Reading a minibinder interface against a YlxP-like protein

The target is a YlxP-like protein from Natranaerobiales.

Target sequence: MEVGILEIDISIGGIRSLKEKRKILKSTITRLKNKFNLSVAEVGYHDKWQRATLGVAAVSTDKRYLDKILQKSIDMLEKEGHFELIDYQMYFW

Starting binder: MESSSLDEQELEDQVAEYFVKALVELRKLEKKGSNVSEVIEFLKKIIKEFRDLFPRFEGNPELKKQSYKMLEFLEKLLEKLEEEEKQ

This is the structural model for those sequences.
Amino acid sequence: MEVGILEIDISIGGIRSLKEKRKILKSTITRLKNKFNLSVAEVGYHDKWQRATLGVAAVSTDKRYLDKILQKSIDMLEKEGHFELIDYQMYFW
Amino acid sequence: MESSSLDEQELEDQVAEYFVKALVELRKLEKKGSNVSEVIEFLKKIIKEFRDLFPRFEGNPELKKQSYKMLEFLEKLLEKLEEEEKQ
Repeated sequence: MEVGILEIDISIGGIRSLKEKRKILKSTITRLKNKFNLSVAEVGYHDKWQRATLGVAAVSTDKRYLDKILQKSIDMLEKEGHFELIDYQMYFW
Repeated sequence: MESSSLDEQELEDQVAEYFVKALVELRKLEKKGSNVSEVIEFLKKIIKEFRDLFPRFEGNPELKKQSYKMLEFLEKLLEKLEEEEKQ
């Protein structure tokens, strides 16, 4: 049993309110969950409209699979037009 | 127990969010150099809270299976940290 977790710090552009931020993040979180079957949540900067930290977790017996899907999650976020990736950390237990 | 698909999805989302937030908080405690006793106490709290959710999983065997794996991971981590505290 392996657990992979990814913490992603992002800047969000082209929005003017927390309501807009939450709409974009909800859409993005839903896409990550559906495409990769991941556990995803906003874990930082809840009260800031131009920033967010997303937490992503997955559990599997296959560490190579975990590494692959977490990396694909980063790639998807980097391609989103609303986001700039500030930093990320990936780790496994 | 019986639950709608929306109800099951919301519960799955809540469990996922809780697990992710717990893991992120554990990482923060580690990075700030919290002593092992502080990490153990936080982990015990998380495990208790996670166990308290299990009655809600009765109608969702896949969520129950996934949540049991998450709980088992947390319990094994607690056991490892308690051994380290003894040293």

All structures and effects here come from comparing computed models, not from measurement.

Q: The starting binder is the first baseline. Its L26, in helix 1, has no steady target contact. What does L26->F do?

A: Computed binding is essentially unchanged, so the baseline stays. The ring reaches target W93, but without a clear benefit.

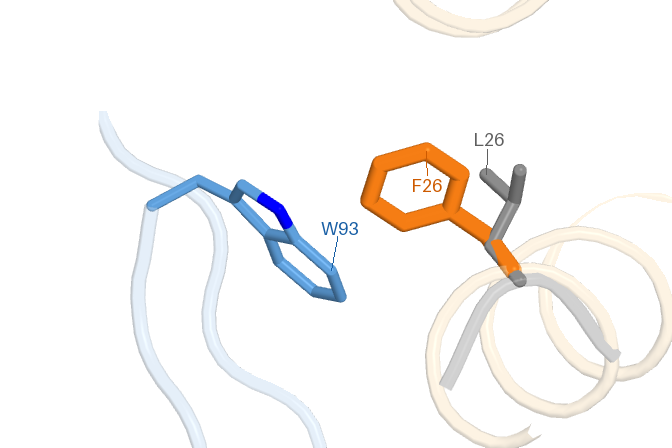
Binder L26->F beside target W93, with the old side chain gray, the new one orange and target residues blue. Only one of the repeated predictions is pictured each time, with dashes for its possible hydrogen bonds; the text follows the consensus of the predictions, so the two can differ.

Q: Binder E17 rests on target A41, and K69, in helix 3, grazes target M1. How does E17->D with K69->A fare?

A: The pair is expected to enhance affinity and becomes the baseline. D17 keeps A41, A69 sits against M1, and binder L23 gains target V3. Shorter side chains may allow a closer fit, though neither replacement can be credited alone.

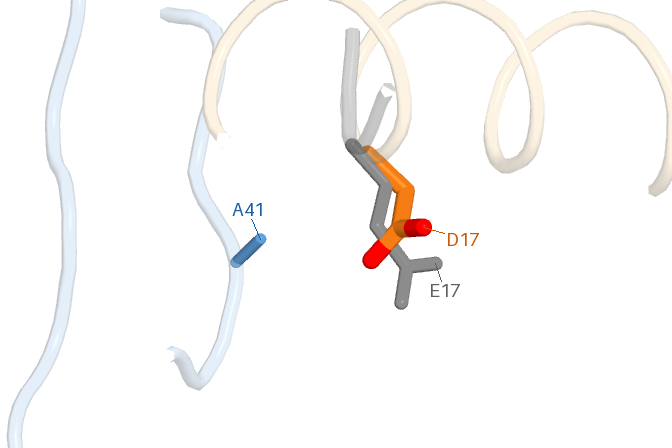
Binder E17->D beside target A41.

Q: Binder R27 lies against target Y91 and W93, and F73 against target V3 and W93. What follows from R27->Y with F73->I?

A: Computed binding goes down, and the mutant is dropped. Y27 keeps Y91 and hydrogen-bonds to target Q89, while I73 moves to target V59. Both leave W93, and binder A16 and F19 lose contacts, which may outweigh gains elsewhere.

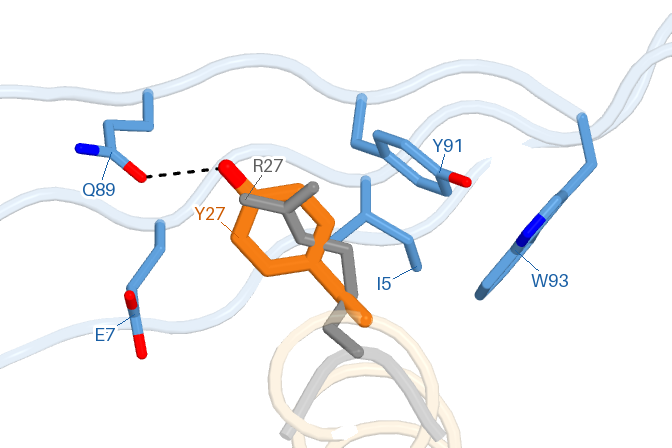
Binder R27->Y with target I5, E7, Q89, Y91 and W93.

Q: Binder D17 touches target A41, and E30 hydrogen-bonds to target W93. What about D17->E with E30->S?

A: This is expected to reduce affinity, so the baseline stands. E17 still touches A41, but S30 has no steady contact, perhaps being too short. Binder L23 also loses target V3, and R27 loses W93.

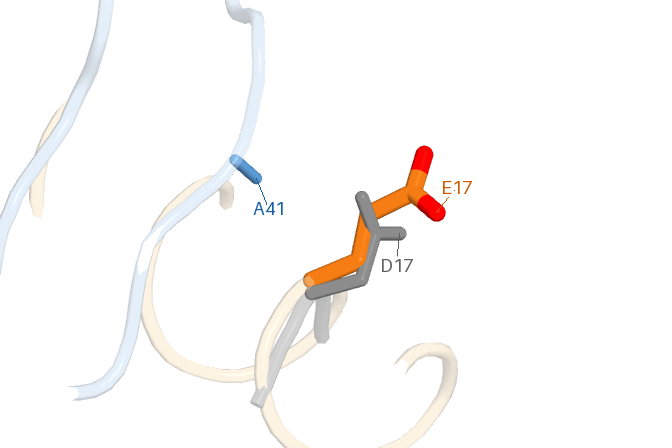
Binder D17->E beside target A41.

Q: In the present baseline, binder L26 touches target W93. What does L26->F do here?

A: It is predicted to be advantageous and is carried forward. F26 stays on W93, while binder L77 gains W93 and F73 gains target M1, although the D17 contact and a K31 hydrogen bond are lost. The ring may help seat helix 3. Since it was neutral earlier, its value seems to depend on its surroundings.

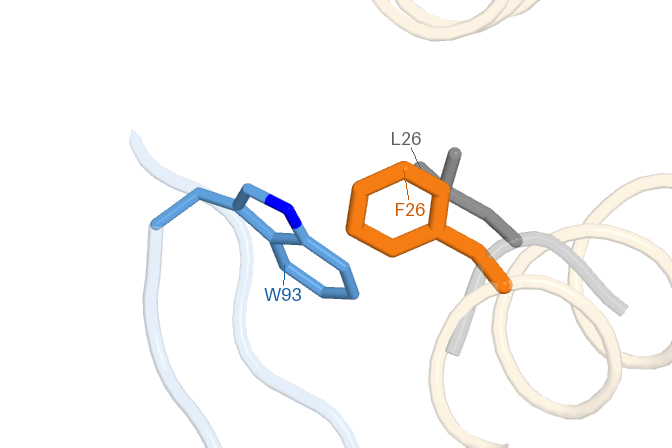
Binder L26->F next to target W93.

Q: Binder V20 sits on target strand residues S39, V40, A41 and G55, and L77 on target W93. How does V20->E with L77->P fare?

A: Computed binding falls sharply, with no reliable placement of the binder, and the mutant is discarded. Burying a charge on this largely nonpolar patch could be responsible, as could a proline disrupting helix 3.

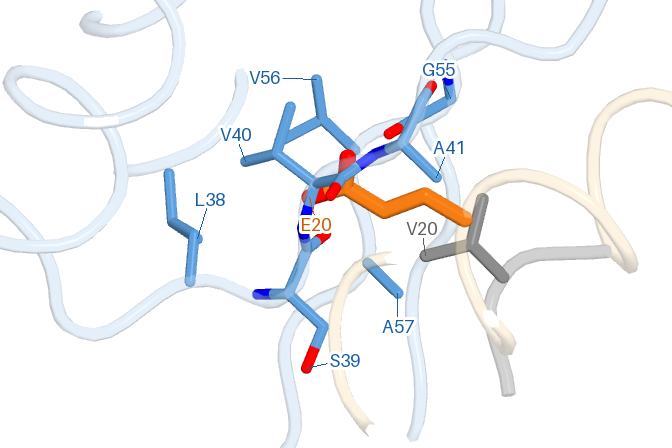
Binder V20->E, overlaid on the baseline pose, with target S39, V40, A41, G55 and their neighbours.

Q: Binder F26 touches target W93, and F73 touches target M1, V3 and W93. What happens with F26->W and F73->W?

A: The pair is predicted to be severely damaging and is not kept. The model finds no trustworthy binding arrangement. Two larger rings may overcrowd the space around W93.

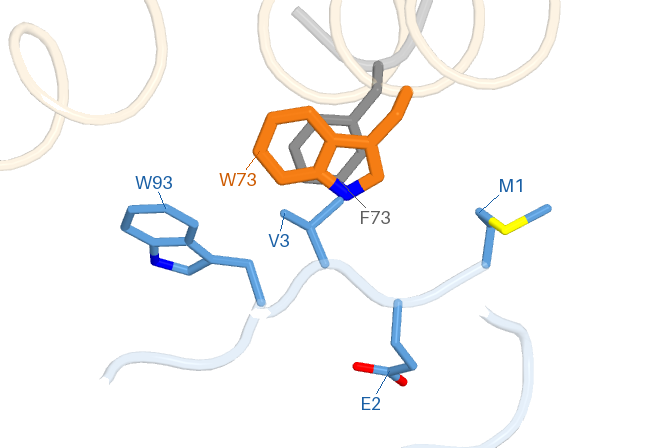
Binder F73->W with target M1, E2, V3 and W93.

Q: Binder K21 only brushes target E42 and V43, while F26 leans on target W93. What of K21->N with F26->N?

A: This is expected to reduce affinity greatly, leaving the baseline in place. N21 remains peripheral, N26 hardly reaches W93, and binder L77 loses W93 too. A small polar amide is probably a poor partner for that ring, though N21 may contribute.

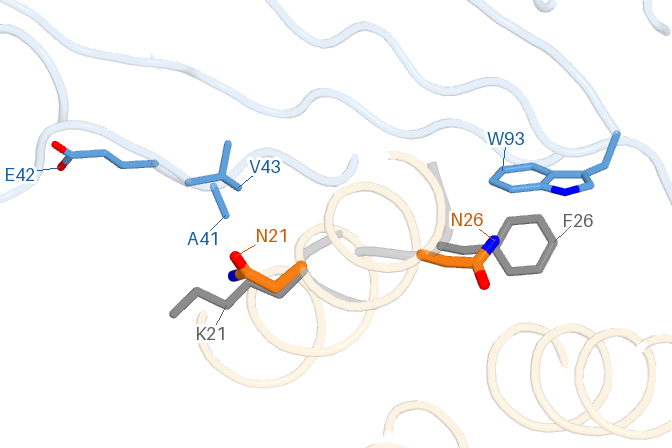
Binder K21->N and F26->N with target A41, E42, V43 and W93.

Q: Binder E30 now grazes target Y91, and F73 covers target M1, V3 and W93. How does E30->L with F73->W fare?

A: Computed binding goes down steeply, and neither replacement is kept. L30 finds no steady partner, W73 gives up M1, and binder F19 and L23 both lose V3. The bulkier ring may push helix 1 away, but its effect is not isolated.

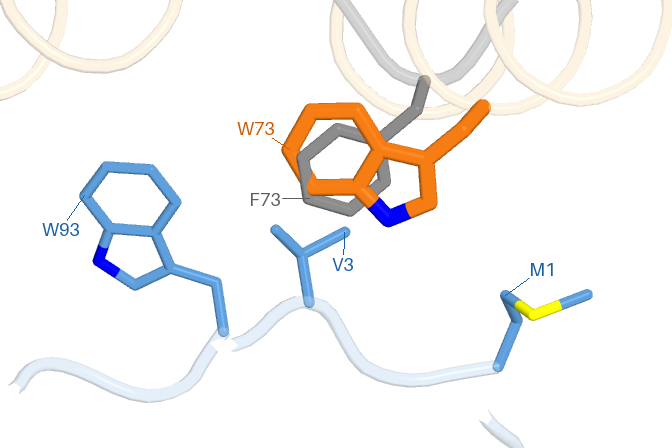
Binder F73->W with target M1, V3 and W93.

Q: Binder A16 rests on target S39, and V20 on target S39, V40, A41 and G55. What do A16->T and V20->L do?

A: They are predicted to be highly damaging, so the baseline holds. No dependable pose emerges. Both add bulk where helix 1 lies close to the target strands, and there may be no room for it.

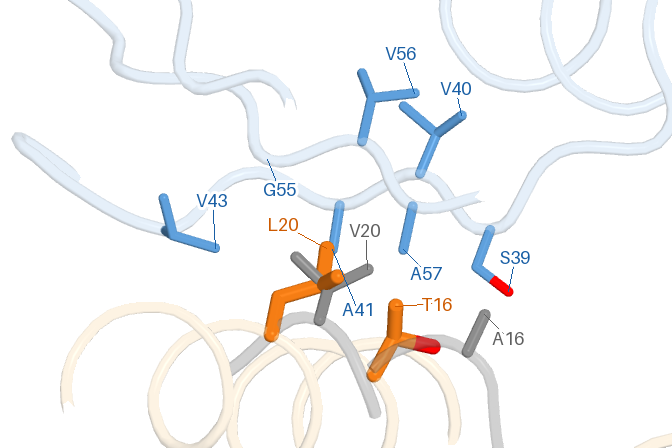
Binder A16->T and V20->L with target S39, A41, G55 and nearby residues.

Q: Binder D17 now makes only glancing contact with target A41. What does D17->I do?

A: Computed binding drops substantially, and D17 stays. I17 does pack against A41, but binder L23 loses target V3, F26 loses target W93, and R27 loses target I5. The branched side chain may shift the helix, trading distant contacts for a local one.

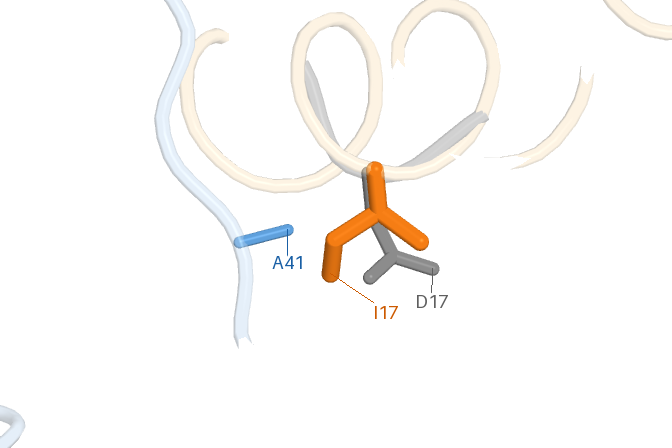
Binder D17->I beside target A41.

Q: Binder F26 and L77 both lie against target W93. What follows from F26->Y with L77->Y?

A: A large reduction in affinity is expected, and the mutant is set aside. Its position on the target is uncertain. The added bulk and hydroxyl groups may not fit this nonpolar cluster.

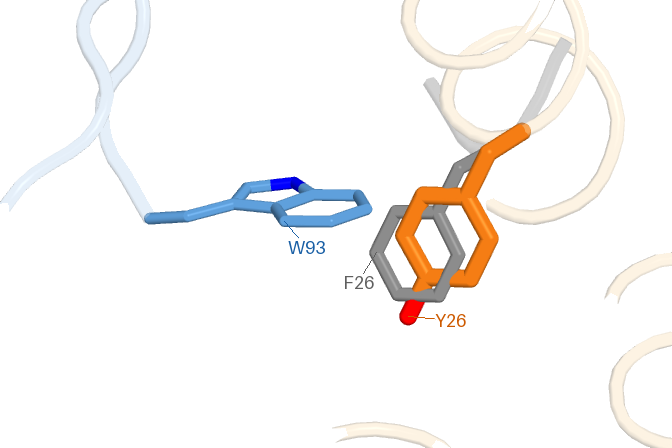
Binder F26->Y beside target W93.

Q: Binder F26 touches target W93, and R27 touches target I5, Y91 and W93. How does F26->V with R27->M fare?

A: Computed binding goes up, making this the baseline. V26 keeps W93, and M27 spans target I5, E7, Q89 and Y91. Binder K28 forms a salt bridge with E7, and K31 meets Y91 and hydrogen-bonds to the target M90 backbone, though V24 loses some contacts. Flexible, uncharged methionine plausibly suits these strands, but the smaller valine may matter too.

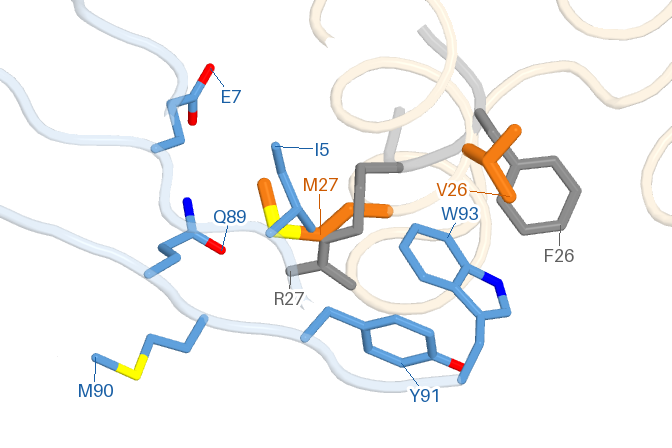
Binder F26->V and R27->M with target I5, E7, Q89, M90, Y91 and W93.

Q: Binder M27 lies across target I5, E7, Q89 and Y91, while E72 has no steady target contact. What about M27->K with E72->M?

A: The mutant is predicted to be very damaging and is dropped. It has no credible pose to explain why. Lysine may cover I5 and Y91 poorly, but positively charged arginine fitted here earlier, and E72->M could also be responsible.

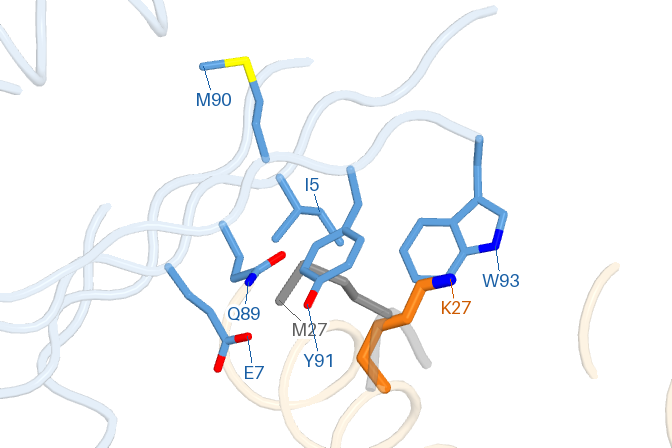
Binder M27->K with target I5, E7, Q89, M90, Y91 and W93.

Q: Binder V24 touches target I5, and M70 skims target M1 and S39. What do V24->L and M70->Q do?

A: They are predicted to be tolerated, with no clear gain, so the baseline stays. L24 adds target E7 and V43, and Q70 hydrogen-bonds to S39. Binder K28 loses its salt bridge and F19 loses target V3, perhaps cancelling the gains.

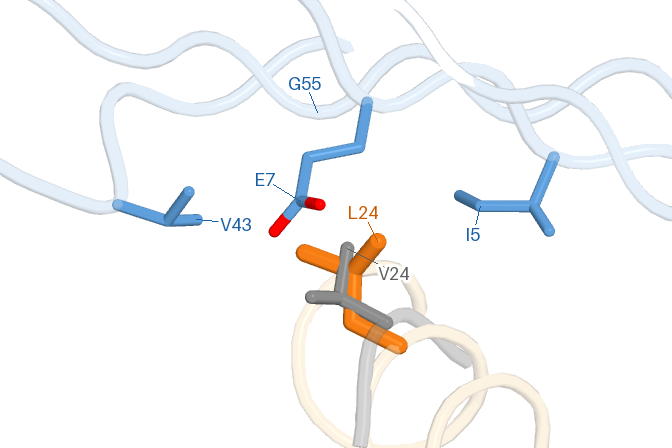
Binder V24->L with target I5, E7, V43 and G55.

Q: Binder Q9, early in helix 1, has no steady target contact. What does Q9->E do?

A: Computed binding stays about level, and Q9 is retained. E9 forms a salt bridge with target K26, but such a pairing at the interface edge probably gains little over contact with water.

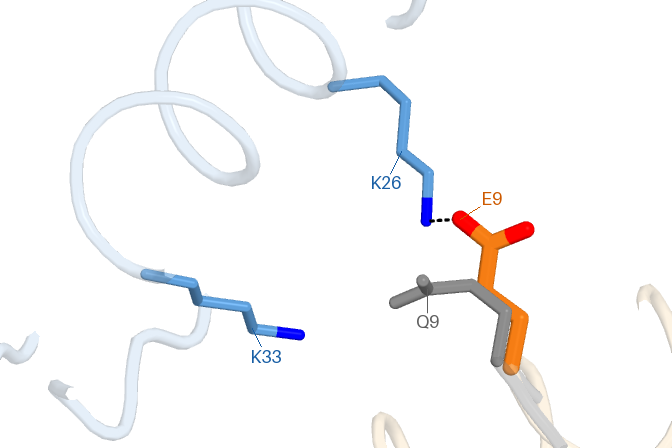
Binder Q9->E with target K26 and K33.

The best design carries E17->D, L26->V, R27->M and K69->A. Its modelled interface is confident, and its predicted binding is far better than that of the start.

Final binder: MESSSLDEQELEDQVADYFVKALVEVMKLEKKGSNVSEVIEFLKKIIKEFRDLFPRFEGNPELKKQSYAMLEFLEKLLEKLEEEEKQ

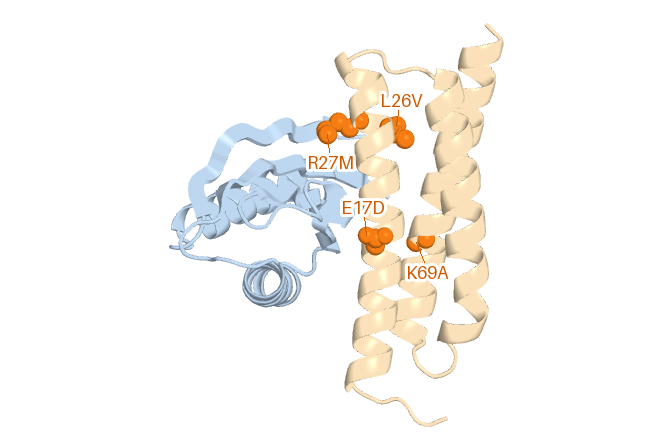
The final complex, with the target pale blue, the binder pale orange and side chains differing from the start as orange spheres.

The predictions favor a helix lying close along the target's strands, with small binder residues, A16 and V20, over target S39, A41 and G55. Binder F19, L23 and V24 cover the nonpolar surface of target V3, I5, A57 and V59. Target W93 suits hydrophobic partners at binder 23, 26, 73 and 77, with valine or phenylalanine at 26 and phenylalanine at 73. Methionine at binder 27 fits between target I5 and Y91.

Around this core, the favored design pairs binder D13 with target K33, K28 with target E7, and K31 with the target M90 backbone, and keeps aspartate at 17. The models argue against isoleucine at 17. Less directly, since these came in paired replacements, they discourage extra bulk at 16 and 20, charge at 20, proline in helix 3, and polar or oversized groups around W93.